The target was an SH3 domain-containing protein from Agathobaculum desolmans, or possibly one domain of it: MIQHYYPPAPPLTATVDTDGGAVPLRRTPDISAPVTAHAADGEALTVLNRSAGWLHVCSCGRDGYIPTDFIVLNY

The starting binder was a nanobody of 114 residues: QVQLVESGGGLVQAEGSLRLSCLVSGDLFSISRLGWYRQAPGKQREFVARIDSFGTIAYADSVRGRFTISKDNSKKTLYLQMGSLQPEDTAVYYCRLVYLRAYWGQGTQVTVSS

Backbone model:
Amino acid sequence: MIQHYYPPAPPLTATVDTDGGAVPLRRTPDISAPVTAHAADGEALTVLNRSAGWLHVCSCGRDGYIPTDFIVLNY
Amino acid sequence: QVQLVESGGGLVQAEGSLRLSCLVSGDLFSISRLGWYRQAPGKQREFVARIDSFGTIAYADSVRGRFTISKDNSKKTLYLQMGSLQPEDTAVYYCRLVYLRAYWGQGTQVTVSS
Repeated sequence: MIQHYYPPAPPLTATVDTDGGAVPLRRTPDISAPVTAHAADGEALTVLNRSAGWLHVCSCGRDGYIPTDFIVLNY
Repeated sequence: QVQLVESGGGLVQAEGSLRLSCLVSGDLFSISRLGWYRQAPGKQREFVARIDSFGTIAYADSVRGRFTISKDNSKKTLYLQMGSLQPEDTAVYYCRLVYLRAYWGQGTQVTVSS
């Protein structure tokens, strides 16, 4: 059963979860899009928004899209 | 609730083979990064193999060429075919699923005797 109580807003941050490598941040939410930056395993990211299978994130003045399967939301 | 259940572990002679399975409940299987990890006694957990939601596969150097990861979306099952097993492969093997959270199975013991 789905719980009806939710705390205010979900976490605004996420942690990069890879197996020791970097993951590209892309200009658009597309696997073929140009890479604009890289995020390291364990790096904390600010979540800007979510787009079907991707998160728009930023860190250290960089922003881009990362697949949801390479991040874990911080609670 | 997502649950991961590993099976297929056991005792095997060196140079032998095993196939591990991980059955995933729920609807996250096809959209998630899936992987195998292992932990030998007294050592930290280490990455073995993964397959992401795009189908991209990666292996740890120590298992490349000997182990094969695959999945069957219709059965919601992740596999690890382990060949040419050696005593150093002895560990508890864990299935992991990542989709906004990390989910772990209970682990299955693999013991390789000389």

Residues are numbered sequentially along each chain, not by an antibody convention. All structures, and all judgments of whether a change strengthened, weakened or maintained binding, were computed rather than measured.

The site combined acidic loop residues, the target's Asp17, Asp19 and Asp69, with nonpolar surface. In the starting model, the binder's Arg33, Arg50 and Arg96 formed salt bridges there, its Ser53 hydrogen-bonded to Asp69, and its framework residues Tyr37 and Phe47 lay against Asp19. The binder's Phe54 rested on a hydrophobic patch, while its CDR3 loop met the target strand containing Leu73.

The first step was Arg33→Lys, in the binder's CDR1. The arginine had formed a salt bridge with the target's Asp17, hydrogen-bonded to the backbones of Asp17 and Asp69, and leaned on Asp69 and Phe70. With this substitution, the predicted association seemed to hold. Lysine kept the salt bridge and hydrogen bonds, although the Phe70 contact disappeared, as did the bond from binder Tyr37 to target Asp19. Another long, positive side chain could apparently do much the same job. With no gain, the starting design remained the current lead.

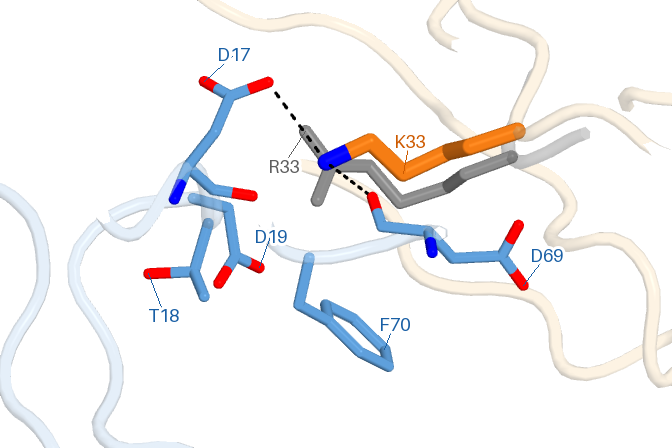
Arg33→Lys near target Asp17, Asp19, Asp69 and Phe70, with the old side chain in gray, the new one in orange and target residues in blue. Here and below, any dashes link polar atoms that lie close in one sampled model; the text follows the consensus of the predictions, so the two can differ.

Next came Leu34→Val, at a CDR1 position with no consistent target contact. The complex was predicted to form more readily, and this variant became the current lead. Valine made no consistent contact either, but the binder's Asp52 no longer sat close to the target's similarly charged Asp69. The smaller residue may have let nearby loops settle differently, though direct contacts did not explain the gain.

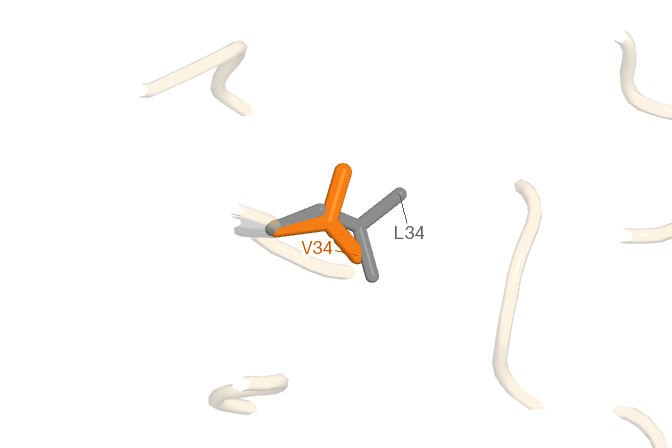
Leu34→Val, with no target residue near enough to be drawn.

Arg101→Leu changed a CDR3 residue that, in the current lead, only grazed the target's Val72. Predicted binding went down. Leucine settled against target Leu73 and Tyr75, and binder Val98 and Ala102 reached Val72. Elsewhere, however, contacts with the target's Phe70 and Ile31 were lost, and binder Asp52 again approached Asp69. New packing at one end of the interface seemed to come at the expense of the rest.

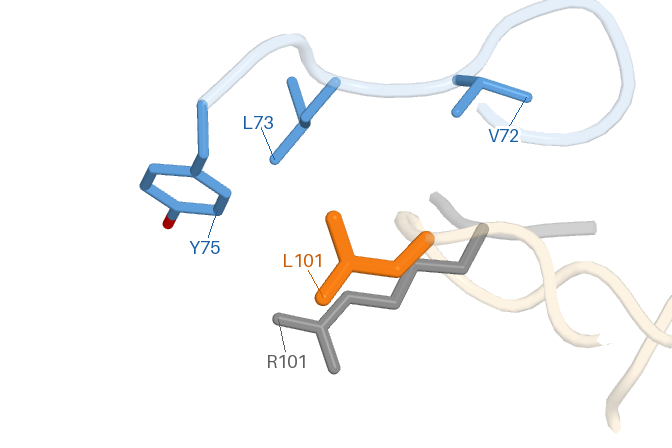
Arg101→Leu beside target Val72, Leu73 and Tyr75.

Phe54→Tyr added a hydroxyl to the CDR2 ring that lay on the target's Ile31, Trp54 and Pro67. The modelled interaction suffered. Tyrosine retained just a glancing contact with Trp54. Burying a hydroxyl without a hydrogen-bond partner is costly, which may explain why the ring no longer fitted this nonpolar patch.

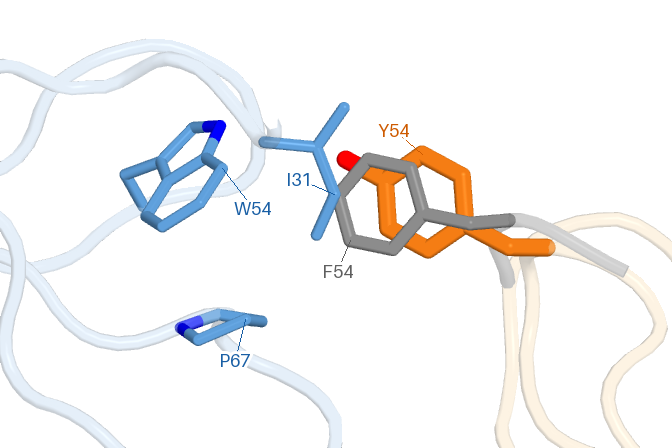
Phe54→Tyr with target Ile31, Trp54 and Pro67.

Ser32→Val replaced a small CDR1 residue that lightly touched the target's Asp69. The computed verdict was strongly detrimental. The binder could no longer be placed reliably on the target, so there were no new contacts to read. Valine branches close to the backbone and may have been too bulky here.

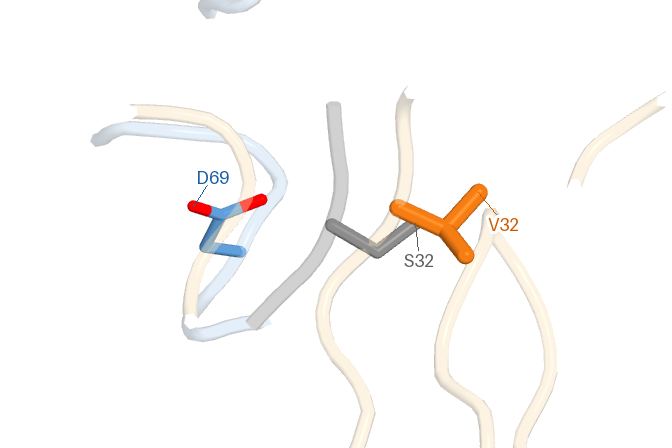
Ser32→Val next to target Asp69.

Leu100→Phe altered a CDR3 residue that rested against the target's Thr68 and Leu73 and shared a main-chain hydrogen bond with Leu73. With phenylalanine, the predicted association seemed to deteriorate. These contacts survived and the ring also reached target Arg50 and Ile71, but binder Val98 lost its packing against Asp69. Accommodating the ring may have strained the loop, so touching more of the target brought no benefit.

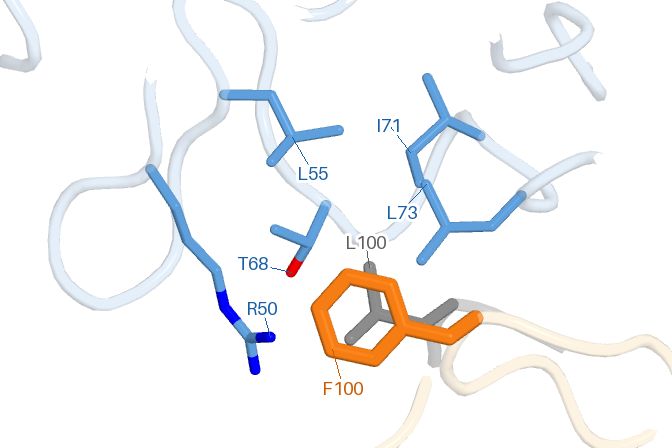
Leu100→Phe among target Arg50, Leu55, Thr68, Ile71 and Leu73.

Arg33→Tyr returned to the binder arginine that engaged the target's Asp17, Asp69 and Phe70. The complex was expected to form far less readily, and no dependable bound arrangement emerged. Unlike lysine, tyrosine offered neither a positive charge nor a flexible chain, and probably could not reproduce the bonds to Asp17 and the target backbone.

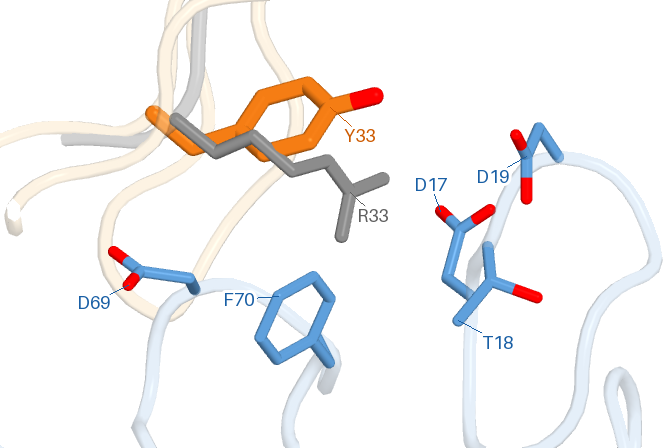
Arg33→Tyr near target Asp17, Asp19, Asp69 and Phe70.

Arg50→Gly removed a side chain in the binder's CDR2 that formed a salt bridge with the target's Asp19. Predicted binding was flat against the current lead, so the arginine stayed. Glycine made no lasting contact and binder Tyr37 stopped packing against Asp19, while binder Leu100 gained a main-chain hydrogen bond to target Ile71. Either that bond compensated, or the salt bridge was worth little, as often happens when water competes for the charges.

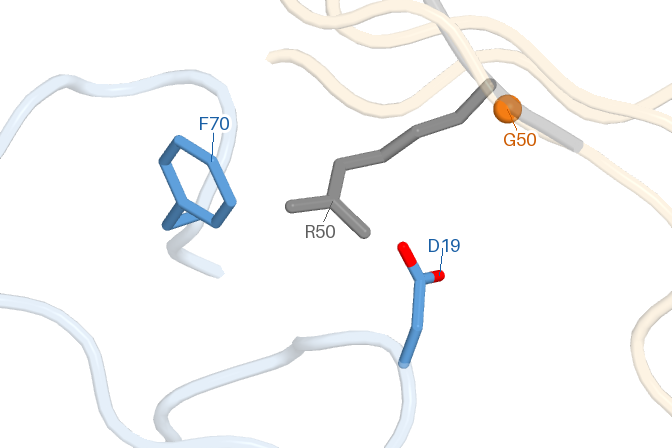
The binder's Arg50→Gly with target Asp19 and Phe70.

Ser32→Arg put a positive charge where serine had brushed the target's Asp69. The predicted interaction suffered badly, leaving no trustworthy model of the complex. An acidic neighbor was evidently not enough to make arginine suitable. Together with the valine result, this suggested a limit on size.

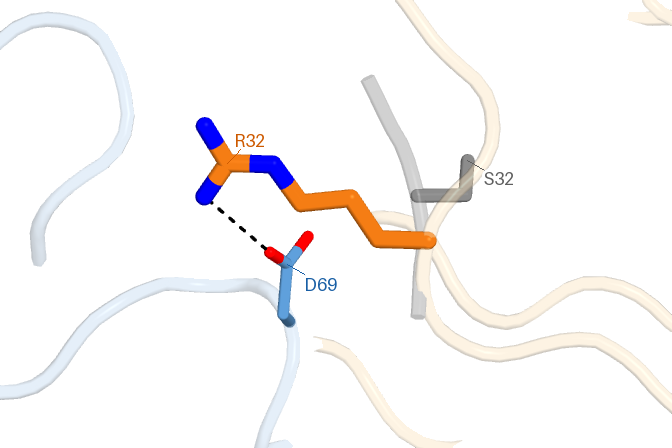
Ser32→Arg next to target Asp69.

Ser32→Ala removed the hydroxyl from that same serine at the edge of the target's Asp69. The computed verdict was beneficial, and Ala32 joined Val34 in the current lead. Alanine touched Asp69 just as lightly, so no new contact accounted for the gain. All three substitutions fitted the idea of a cramped position with no need for a hydroxyl.

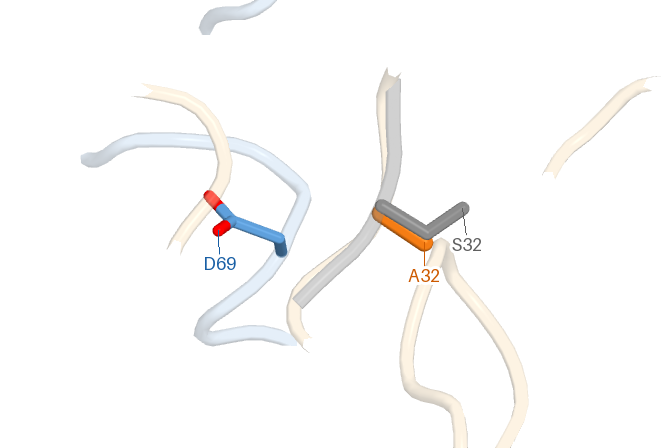
Ser32→Ala next to target Asp69.

The next step was Tyr99→Thr in CDR3, where the tyrosine by then lay against the target's Thr68. With threonine, the predicted association seemed to improve, and the substitution was carried forward. Thr99 hydrogen-bonded to Thr68, and binder Leu100 gained contact with target Leu55, although binder Asp52 moved back near Asp69. A short polar residue probably let the loop fit more closely while supplying a bond of its own.

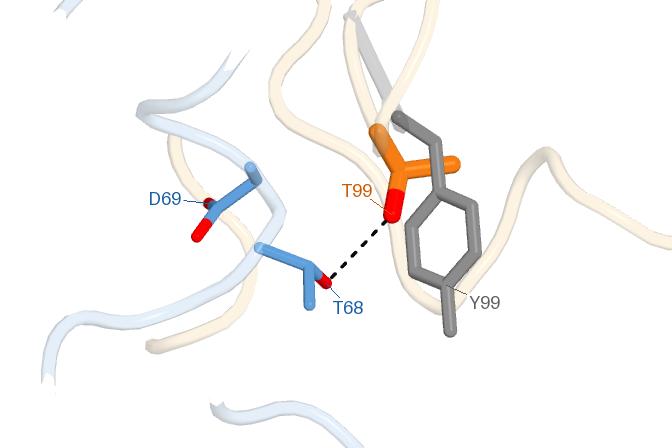
Tyr99→Thr beside target Thr68 and Asp69.

Asp52→His replaced the CDR2 aspartate that rested on the target's Phe70, close to the negative charge of Asp69. The complex was predicted to form much less readily. Histidine still touched Phe70, but binder Arg33 lost both its own Phe70 contact and a salt bridge to target Asp19 that it made in the current lead. Binder Phe54 shifted from target Trp54 toward Phe70. The ring seemed to disturb its neighbors at a cost well beyond any relief of charge repulsion.

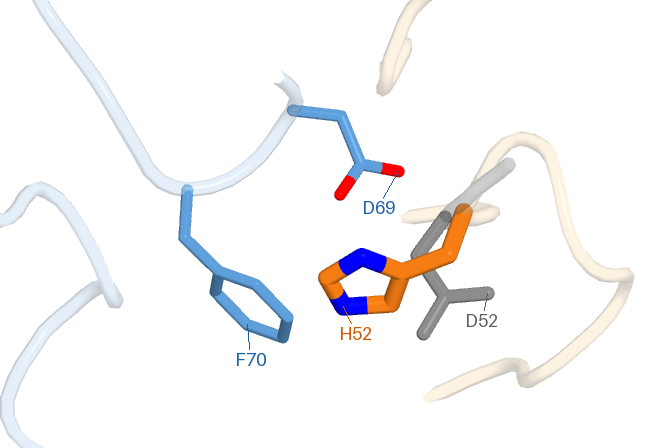
Asp52→His with target Asp69 and Phe70.

Leu100→Gly deleted a binder side chain that now touched the target's Leu55, Thr68 and Leu73, at a residue whose backbone bonded to those of Thr68, Ile71 and Leu73. Computed binding was level with the current lead, which kept its leucine. Glycine lost the packing but preserved those hydrogen bonds. Meanwhile, binder Arg33 gained a backbone bond to target Asp69, and binder Asp52 drew away from that residue. Position 100 appeared to contribute chiefly through its main chain.

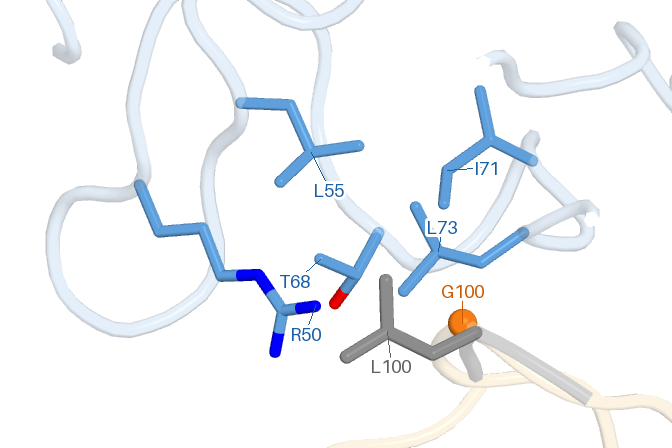
Leu100→Gly among target Arg50, Leu55, Thr68, Ile71 and Leu73.

Arg33→Glu reversed the charge of the binder residue that paired with the target's Asp17 and Asp19 and contacted Asp69 and Phe70. The predicted interaction suffered severely, and the binder found no convincing placement. A carboxylate among these aspartates would probably be repelled, and it could not donate hydrogen bonds to the target backbone.

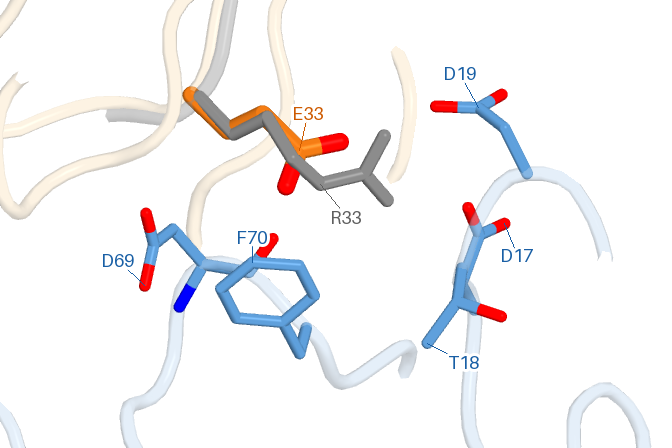
Arg33→Glu laid onto the earlier design's pose, near target Asp17, Asp19, Asp69 and Phe70.

Arg33→Tyr was then tried again, now alongside Ala32 and Thr99, with the arginine bridging the target's Asp17 and Asp19. The computed verdict was highly detrimental, once more without a reliable bound structure. The gains elsewhere had apparently not made the positive charge dispensable.

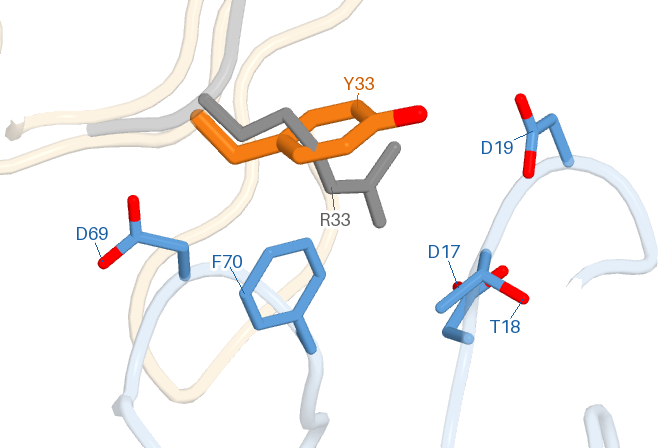
Arg33→Tyr with target Asp17, Thr18, Asp19, Asp69 and Phe70.

Asp52→Tyr placed a large aromatic residue where the binder's aspartate adjoined the target's Phe70 and Asp69. With tyrosine, the predicted association seemed to deteriorate sharply. The new ring touched Phe70, but binder Arg33 lost its Asp19 salt bridge, its bond to the Asp69 backbone and its Phe70 contact. As with histidine, the likely problem was a ring crowding Arg33, though loss of the negative charge may also have mattered.

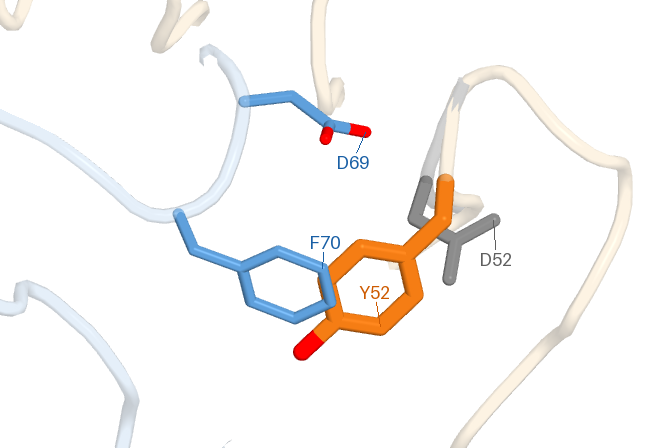
Asp52→Tyr with target Asp69 and Phe70.

Arg96→Pro replaced the CDR3 arginine that formed a salt bridge with the target's Asp17. The complex was expected to form far less readily, and its geometry could not be modelled with confidence. Proline both removes the charge and restricts the backbone, so this step could not separate a lost salt bridge from a distorted loop.

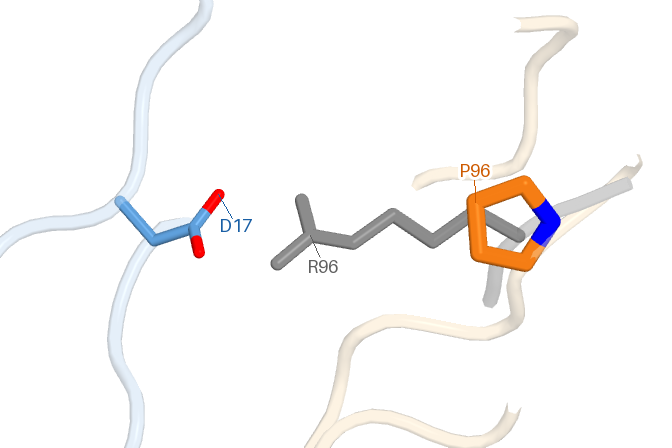
Arg96→Pro laid onto the earlier design's pose, beside target Asp17.

Val98→Tyr enlarged a CDR3 residue that skimmed the target's Asp69, Ile71 and Val72. Predicted binding fell far below that of the current lead, with no credible arrangement of the complex. As at position 32, light contact may have concealed a tight space, here too small for an aromatic ring.

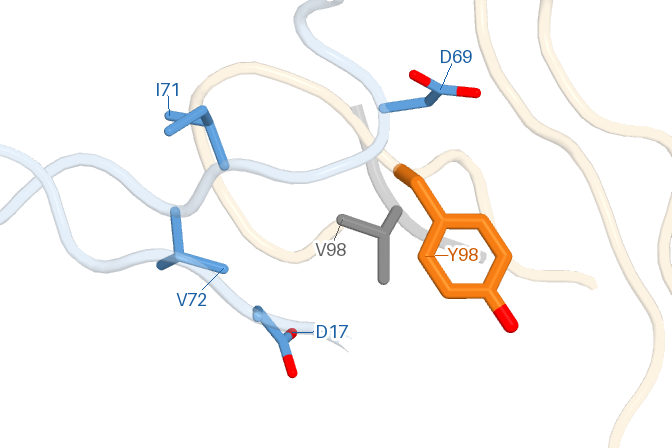
Val98→Tyr near target Asp17, Asp69, Ile71 and Val72.

Leu100→Ile moved the branch point of the binder residue that lay against the target's Leu55, Thr68 and Leu73 and bonded to its backbone. The modelled interaction was essentially unaffected, and leucine was retained. Isoleucine touched target Arg50 in place of Leu55 and kept the main-chain bonds to Thr68 and Leu73, though not Ile71. This again suggested that the side chain mattered little unless it was as bulky as phenylalanine.

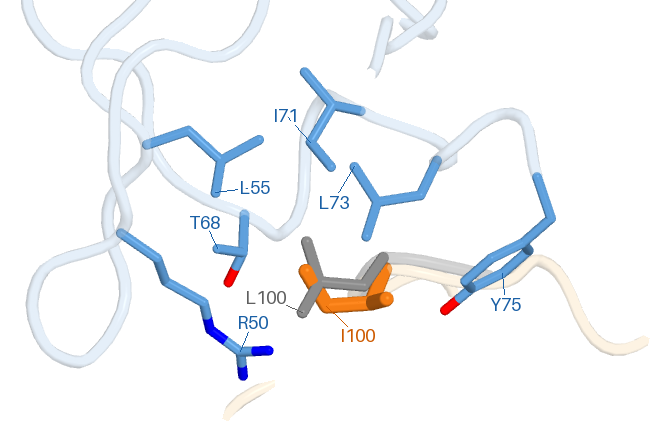
Leu100→Ile among target Arg50, Leu55, Thr68, Ile71, Leu73 and Tyr75.

The best design overall carried Ser32→Ala, Leu34→Val and Tyr99→Thr: QVQLVESGGGLVQAEGSLRLSCLVSGDLFSIARVGWYRQAPGKQREFVARIDSFGTIAYADSVRGRFTISKDNSKKTLYLQMGSLQPEDTAVYYCRLVTLRAYWGQGTQVTVSS

Its predicted binding was far better than that of the starting nanobody, although confidence in the modelled interface was only moderate.

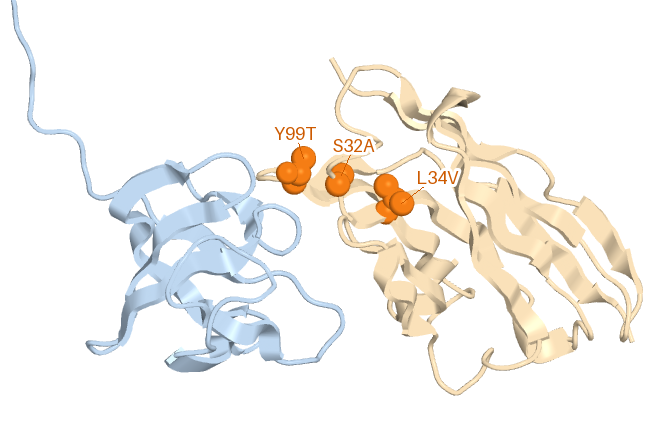
The whole final complex, with the target in pale blue, the binder in pale orange and the side chains of Ala32, Val34 and Thr99 as orange spheres.

Taken together, the predictions favored a binder that presented positive charge to the target's acidic loops. Binder position 33 called for arginine or lysine, rather than tyrosine or glutamate. Arg96 was also worth keeping opposite target Asp17, although only proline was tried there, whereas the binder's Arg50 was dispensable. On the target's Ile31, Trp54 and Pro67 patch, the models preferred phenylalanine to tyrosine at binder position 54. In CDR3 they favored threonine at 99, bonded to target Thr68, and a backbone at 100 paired with the target strand, with leucine, isoleucine and glycine serving about equally.

Around these contacts, the predictions favored compact binder residues: alanine at 32, valine at 34 and 98, and aspartate at 52 despite its acidic neighbor on the target. They argued against larger side chains at 32, rings at 52, 98 or 100, and exchanging Arg101 for leucine, even where such changes added contact with the target.